Researcher: The target is a nuclear transport factor 2 family protein from Pseudoalteromonas xiamenensis: MDNRVAKFVENYNKLSKHELDRLNDMYHWNVRFQDPIHDIEGLDALRGYFSSLYQNLVHINFVVEHYFELEEFVFLYWTMNFRHQKLNGCKDILVSGHSHLVFEGEKVSYHRDYLDLGEMLYEHIPALGWVVKAIKKKASQ

The starting design is a 65-residue minibinder: SPELAALEAEFERLEGELFALFDELDRLKADPNGTHEQRWDVIEQISDTIEQMMAVAIRIEALRQ

Co-folded model of the target and the binder:
């Protein structure tokens, strides 16, 4: 099945400090990447960020629980399980979050991560689905 | 309840704002003088607005239960 979201997630989970060339398959050269404390412009800068991030990771796994697609916009709700040499005594850390992506063709040109410190994902997913459906209906008018 | 009515009105306002932002993004995409920075600024506002709509929708659902 040819699904750009599935391919993006597959590539994301295959990233490692030694396989960062995969970013070229995932992101446009002029991507903008944001999280709560970073605002990164361009694929070269993004590679530097991922290189730094992955330096001390023992492992990381990213599971998409739900996603919604509205034309070029994709909204991912995910759980990340990772282990970092300098955090939590090198034990597993579980983080829930979500991402807003904008695709230009098969590659992402905008990526913004949010951390979900509230644990009510089951309320977030239906609400977002409802919001996306309302927008699609209004836009088709 | 007054709180629920206010939240429903806020959601509708945010919907209108979001639709206007999508229109602006379409305009910028078609503009030969449009810049990446202009498009990214609008996309960031779309993202912020969706987050606000999410927060309002969650509160509406909580009040209806």
């Amino acid at each position: 099945m040819d699904n750009r979201v599935a391919k993006f997630v597959e590539n994301y989970n295959k990233l490692s400090k030694h396989e960062l060339d995969r970013l070229n398959d995932m992101y446009h050269w002029n991507v903008r990447f944001q999280d709560p404390i970073h605002d990164i412009e361009g694929l070269d800068a993004l590679r530097g960020y991922f290189s730094s991030l992955y330096q001390n990771l023992v492992h990381i796994n990213f599971v998409v629980e739900h996603y919604f697609e509205l034309e070029e916009f994709v909204f991912l709700y995910w759980t990340m399980n990772f282990r970092h040499q300098k955090l939590n005594g090198c034990k597993d850390i579980l983080v829930s979050g979500h991402s807003h992506l904008v695709f230009e063709g098969e590659k992402v040109s905008y990526h913004r991560d949010y951390l979900d410190l509230g644990e009510m994902l089951y309320e977030h997913i239906p609400a977002l689905g409802w919001v996306v459906k309302a927008i699609k209906k209004k836009a088709s008018q | 309840s007054p709180e629920l009515a206010a939240l429903e009105a806020e959601f509708e306002r945010l919907e209108g704002e979001l639709f206007a932002l999508f229109d602006e993004l379409d305009r910028l995409k078609a503009d030969p003088n449009g810049t990446h920075e202009q498009r990214w600024d609008v996309i960031e506002q779309i993202s912020d607005t969706i987050e606000q709509m999410m927060a309002v929708a969650i509160r509406i659902e909580a009040l209806r239960q």

Where does it sit?

Modeller: Its two helices cover target strands carrying F73, F75, H100 and Y110, neighbouring loops, and a helical stretch from E123 to A139. The structures are models, so every effect on binding is a prediction rather than a measurement.

Researcher: Call the best design so far the template. The first step is I58→L, in the binder's second helix, where isoleucine rests against target H124.

Modeller: Predicted affinity holds steady, so the template stays. Leucine lies against target E123 and A127 instead, apparently an even trade.

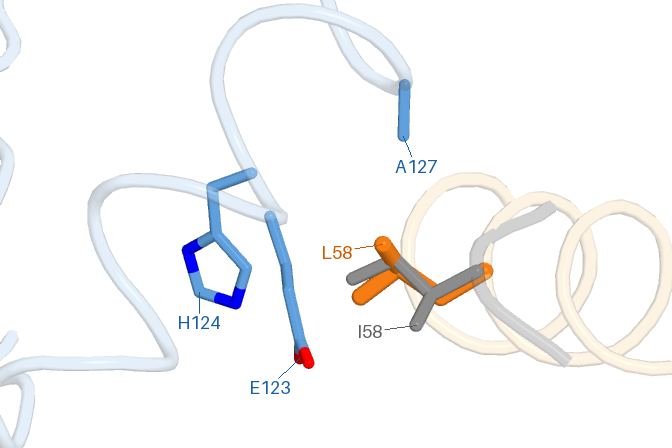
I58→L near target E123, H124 and A127, with the old side chain gray, the new one orange and target residues blue. The close-ups each come from a single predicted structure, whose polar contacts are dashed; the description keeps to bonds found in a majority of the models.

Researcher: What about D48→N? That aspartate forms a salt bridge with target R112.

Modeller: It is predicted to be tolerated, without gain, and D48 stays. Asparagine hydrogen-bonds to the same arginine, suggesting the charge is dispensable.

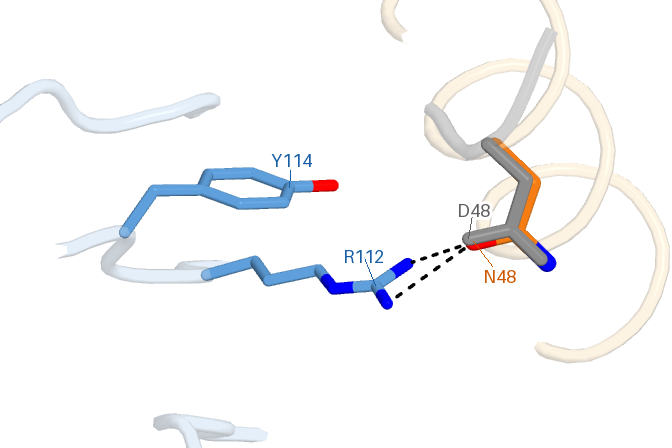
D48→N beside target R112 and Y114.

Researcher: Next come L18→I and L25→R, in the first helix. L18 grazes target I135, and L25 lies on target F73.

Modeller: This is a better predicted binder and becomes the template. I18 packs against I135, while R25 forms salt bridges with target E71 and E72. A positive charge plausibly suits that acidic loop, though either mutation could be responsible.

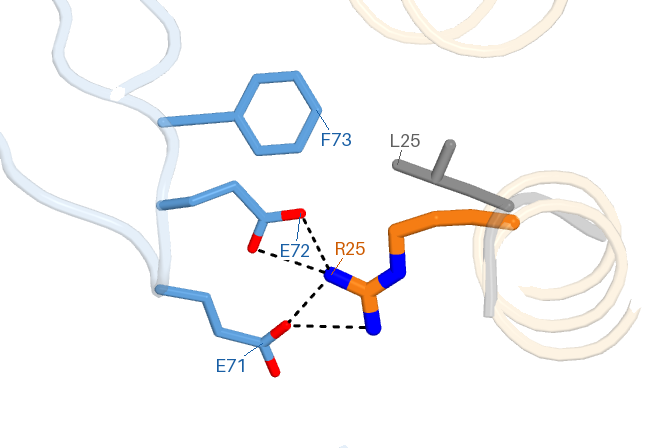
L25→R with target E71, E72 and F73.

Researcher: And S47→L? This second-helix serine hydrogen-bonds to target H100 and Y114.

Modeller: Predicted affinity falls sharply, so serine stays. Leucine touches target F73, F75, H100 and Y110 but cannot make those hydrogen bonds, and binder E44 loses its bond to target Q34. The extra bulk probably disturbs a snug polar site.

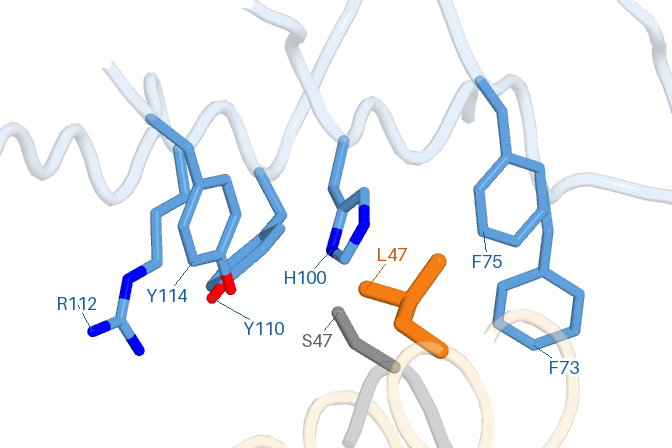
S47→L among target F73, F75, H100, Y110, R112 and Y114.

Researcher: Back in the first helix, F19 leans on target K138. How does F19→I fare?

Modeller: It is expected to hurt badly and is dropped. Isoleucine still reaches K138, so the contacts hardly explain the loss. Perhaps the broad ring covers the lysine's carbon chain better.

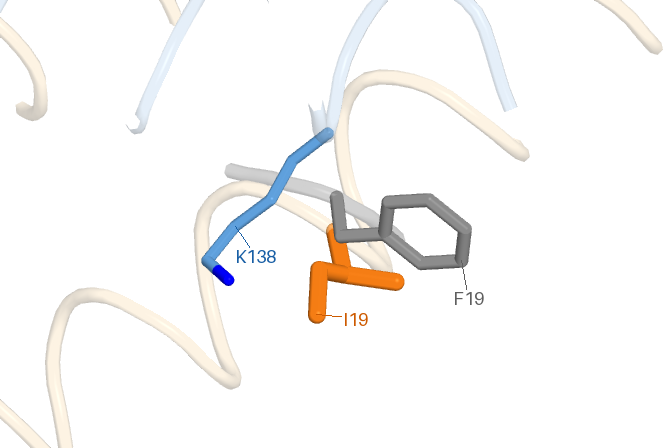
F19→I next to target K138.

Researcher: Now S47→F with E51→Q. The serine bonds to target H100 and Y114, the glutamate to target H98 and H100.

Modeller: The pair is predicted to impair binding, and the template stands. F47 meets the target's aromatic residues and V102, but Q51 only brushes the histidines, and the bridge from binder D48 to target R112 goes. Lost polar contacts likely outweigh added packing, though the blame cannot be divided.

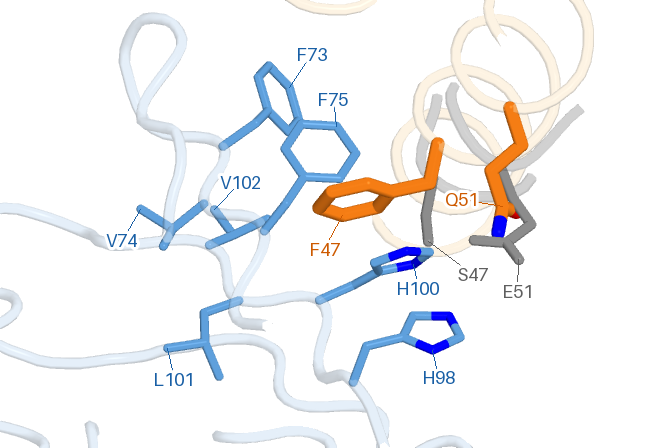
S47→F and E51→Q with target F73, F75, H98, H100 and V102.

Researcher: What of I50→E, where the second helix presses on target F75 and I135?

Modeller: It is predicted to be severely damaging and is discarded. No reliable bound arrangement emerges, presumably because burying a charge among greasy side chains is costly.

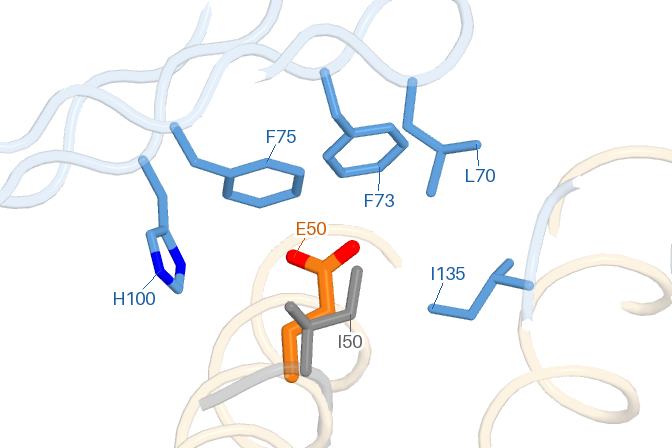
I50→E overlaid on the template's pose, near target L70, F73, F75, H100 and I135.

Researcher: How about S47→R, replacing the hydroxyl that bonds to target H100 and Y114?

Modeller: That is a far poorer predicted binder, so S47 remains. Arginine hydrogen-bonds to target Y110 and Y114, but brings its positive charge close to target R112, which loses its bridge to binder D48. Crowding and repulsion probably both contribute.

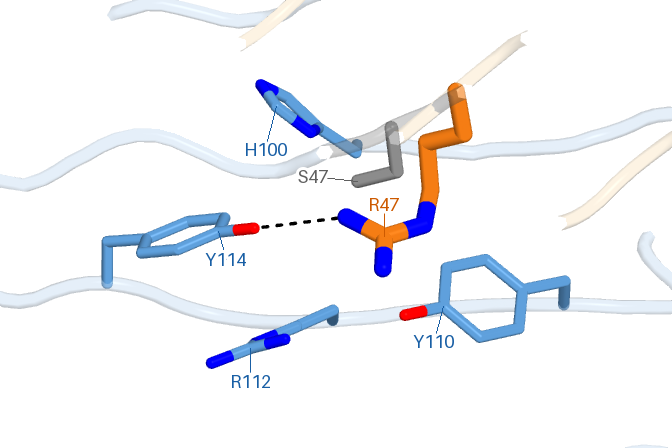
S47→R near target H100, Y110, R112 and Y114.

Researcher: The next step is M54→P, in the second helix. Methionine contacts target L128 and V131.

Modeller: Predicted affinity rises, making this the template. Proline nestles against target H124, A127 and L128, and binder I58 shifts onto target E123 and A127. Proline usually strains a helix, but a compact residue may fit this surface better.

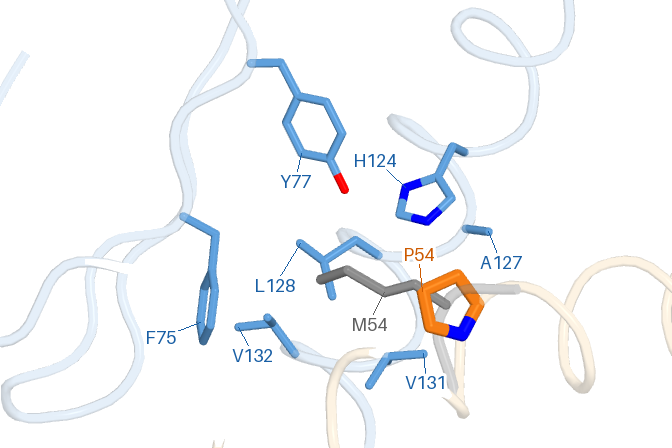
M54→P with target H124, A127, L128 and V131.

Researcher: Then E44→D with A57→S? E44 pairs with target R32 and bonds to Q34, while A57 touches target W130.

Modeller: Predicted binding is essentially unchanged, and neither is kept. D44 retains the salt bridge and hydrogen-bonds to target Y110 instead, while S57 only skims W130. Preserving the charge pair may be enough.

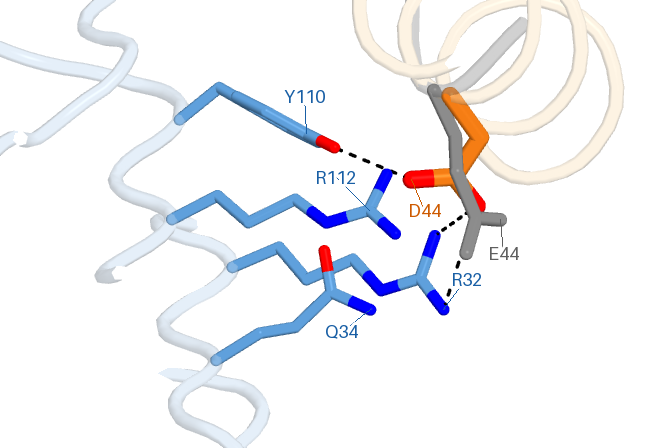
E44→D among target R32, Q34, Y110 and R112.

Researcher: What about F22→L and I50→T? They sit on target L70 and F75, respectively.

Modeller: Together they are expected to hurt, so both are left behind. L22 scarcely reaches target F73, T50 still meets F75, and binder M53 loses target I135. Thinner hydrophobic packing is a likely cause, but neither mutation is isolated.

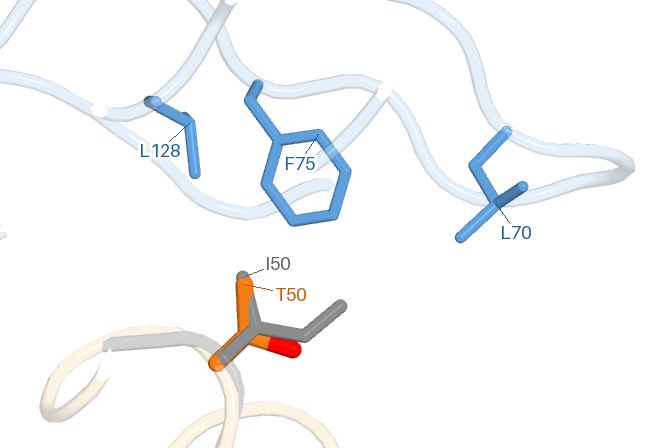
I50→T beside target L70, F75 and L128.

Researcher: Early in the second helix, W40 lies across target V31, R32 and E41. What does W40→M do?

Modeller: It is predicted to be advantageous and joins the template. Methionine contacts target R32 and Y110, and binder E44 and S47 now touch Y110 too. A slimmer, flexible side chain may let the helix settle against that tyrosine.

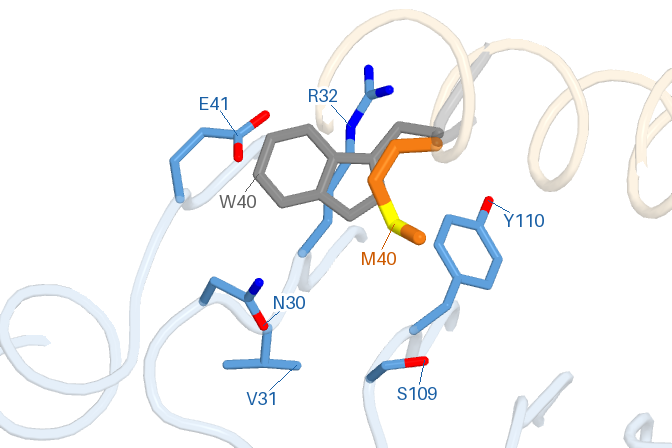
W40→M with target V31, R32, E41 and Y110.

Researcher: And S47→R on this template, where serine touches target Y110 besides bonding to H100 and Y114?

Modeller: Predicted affinity falls steeply, and serine stays. Arginine keeps a bond to Y114 but again approaches target R112, while binder M40 and E44 lose contacts. The size and charge problems seem to persist.

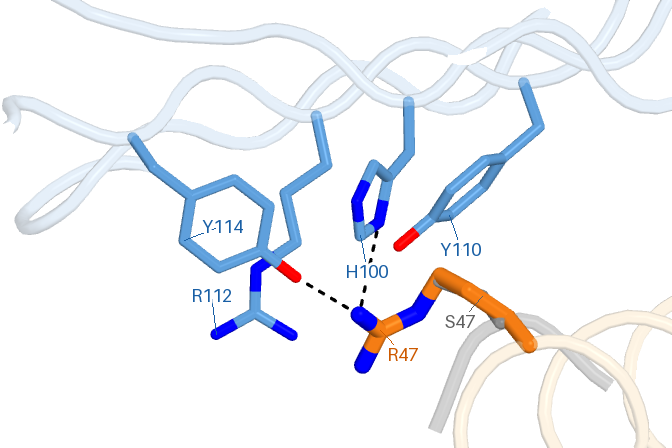
S47→R amid target H100, Y110, R112 and Y114.

Researcher: Next is F11→N with S47→K. F11, in the first helix, covers target W130, V131 and A134, and S47 has those same partners.

Modeller: This is a much poorer predicted binder and is set aside. Its placement on the target is uncertain. Losing a hydrophobic anchor or putting lysine near target R112 could each explain that.

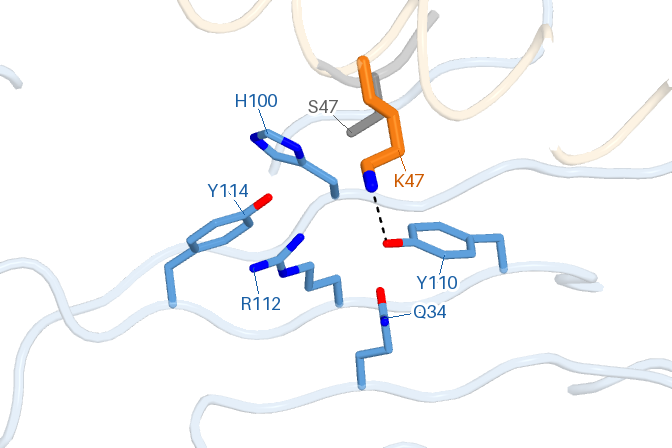
S47→K with target Q34, H100, Y110, R112 and Y114.

Researcher: How does E15→Q compare? This first-helix glutamate forms a salt bridge with target K138.

Modeller: It is predicted to be neutral, leaving E15 in place. Glutamine rests on K138 and hydrogen-bonds to the backbone of target A134, which may offset the lost bridge.

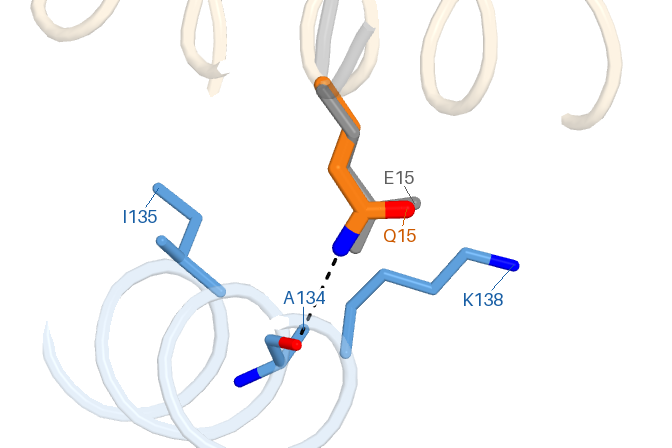
E15→Q near target A134, I135 and K138.

Researcher: And D41→E with P54→A? Binder D41 pairs with target R32, and P54 touches target H124 and L128.

Modeller: Predicted affinity barely moves, so the template is retained. Both new side chains make only glancing contact, while binder E51 gains a hydrogen bond to target H124. Small size may matter more at 54 than proline's ring, although the paired mutation clouds that reading.

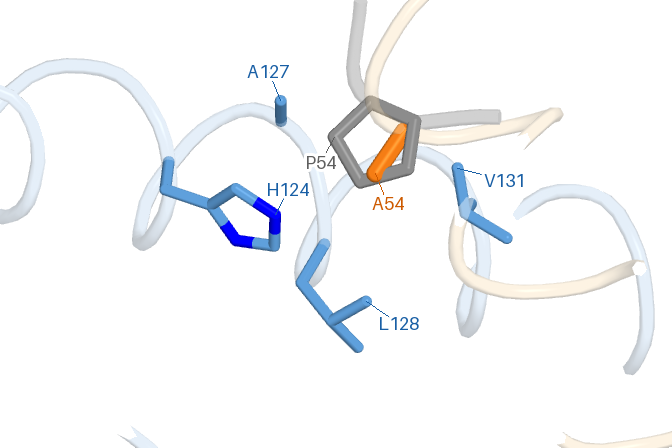
P54→A beside target H124, A127, L128 and V131.

Researcher: Which design is best overall?

Modeller: The one carrying L18→I, L25→R, W40→M and M54→P. It is a far better predicted binder than the start, with a confidently modelled interface: SPELAALEAEFERLEGEIFALFDERDRLKADPNGTHEQRMDVIEQISDTIEQMPAVAIRIEALRQ

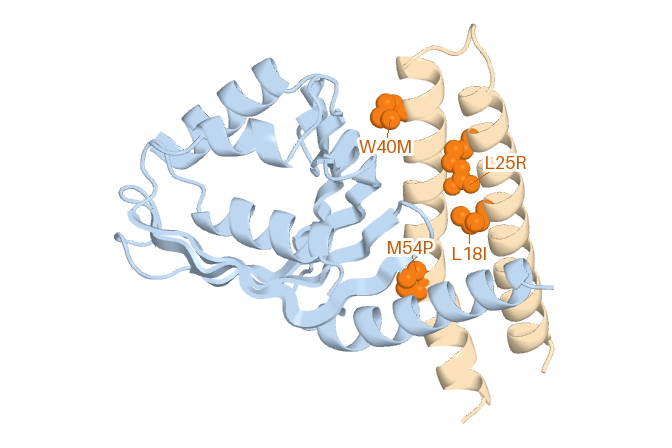
The final complex, target pale blue and binder pale orange, with side chains that differ from the start as orange spheres.

Researcher: So what does this target want from a binder?

Modeller: The predictions favor a small polar residue surrounded by hydrophobic packing. Binder S47 bonds to target H100 and Y114, with binder E51 engaging the target's histidines alongside. Binder I50 covers target F75, and F19 lies along target I135, K138 and A139. Binder F11 and F22 look useful too, though each changes only alongside another mutation.

They also favor methionine over tryptophan at 40, a compact residue at 54, and, as a pair, I18 on target I135 with R25 facing the acidic loop. Binder positions 15, 44, 48 and 58 appear to accept conservative changes. What they disfavor is bulk or positive charge at 47, an acid at 50, and giving up the aromatic ring at 19.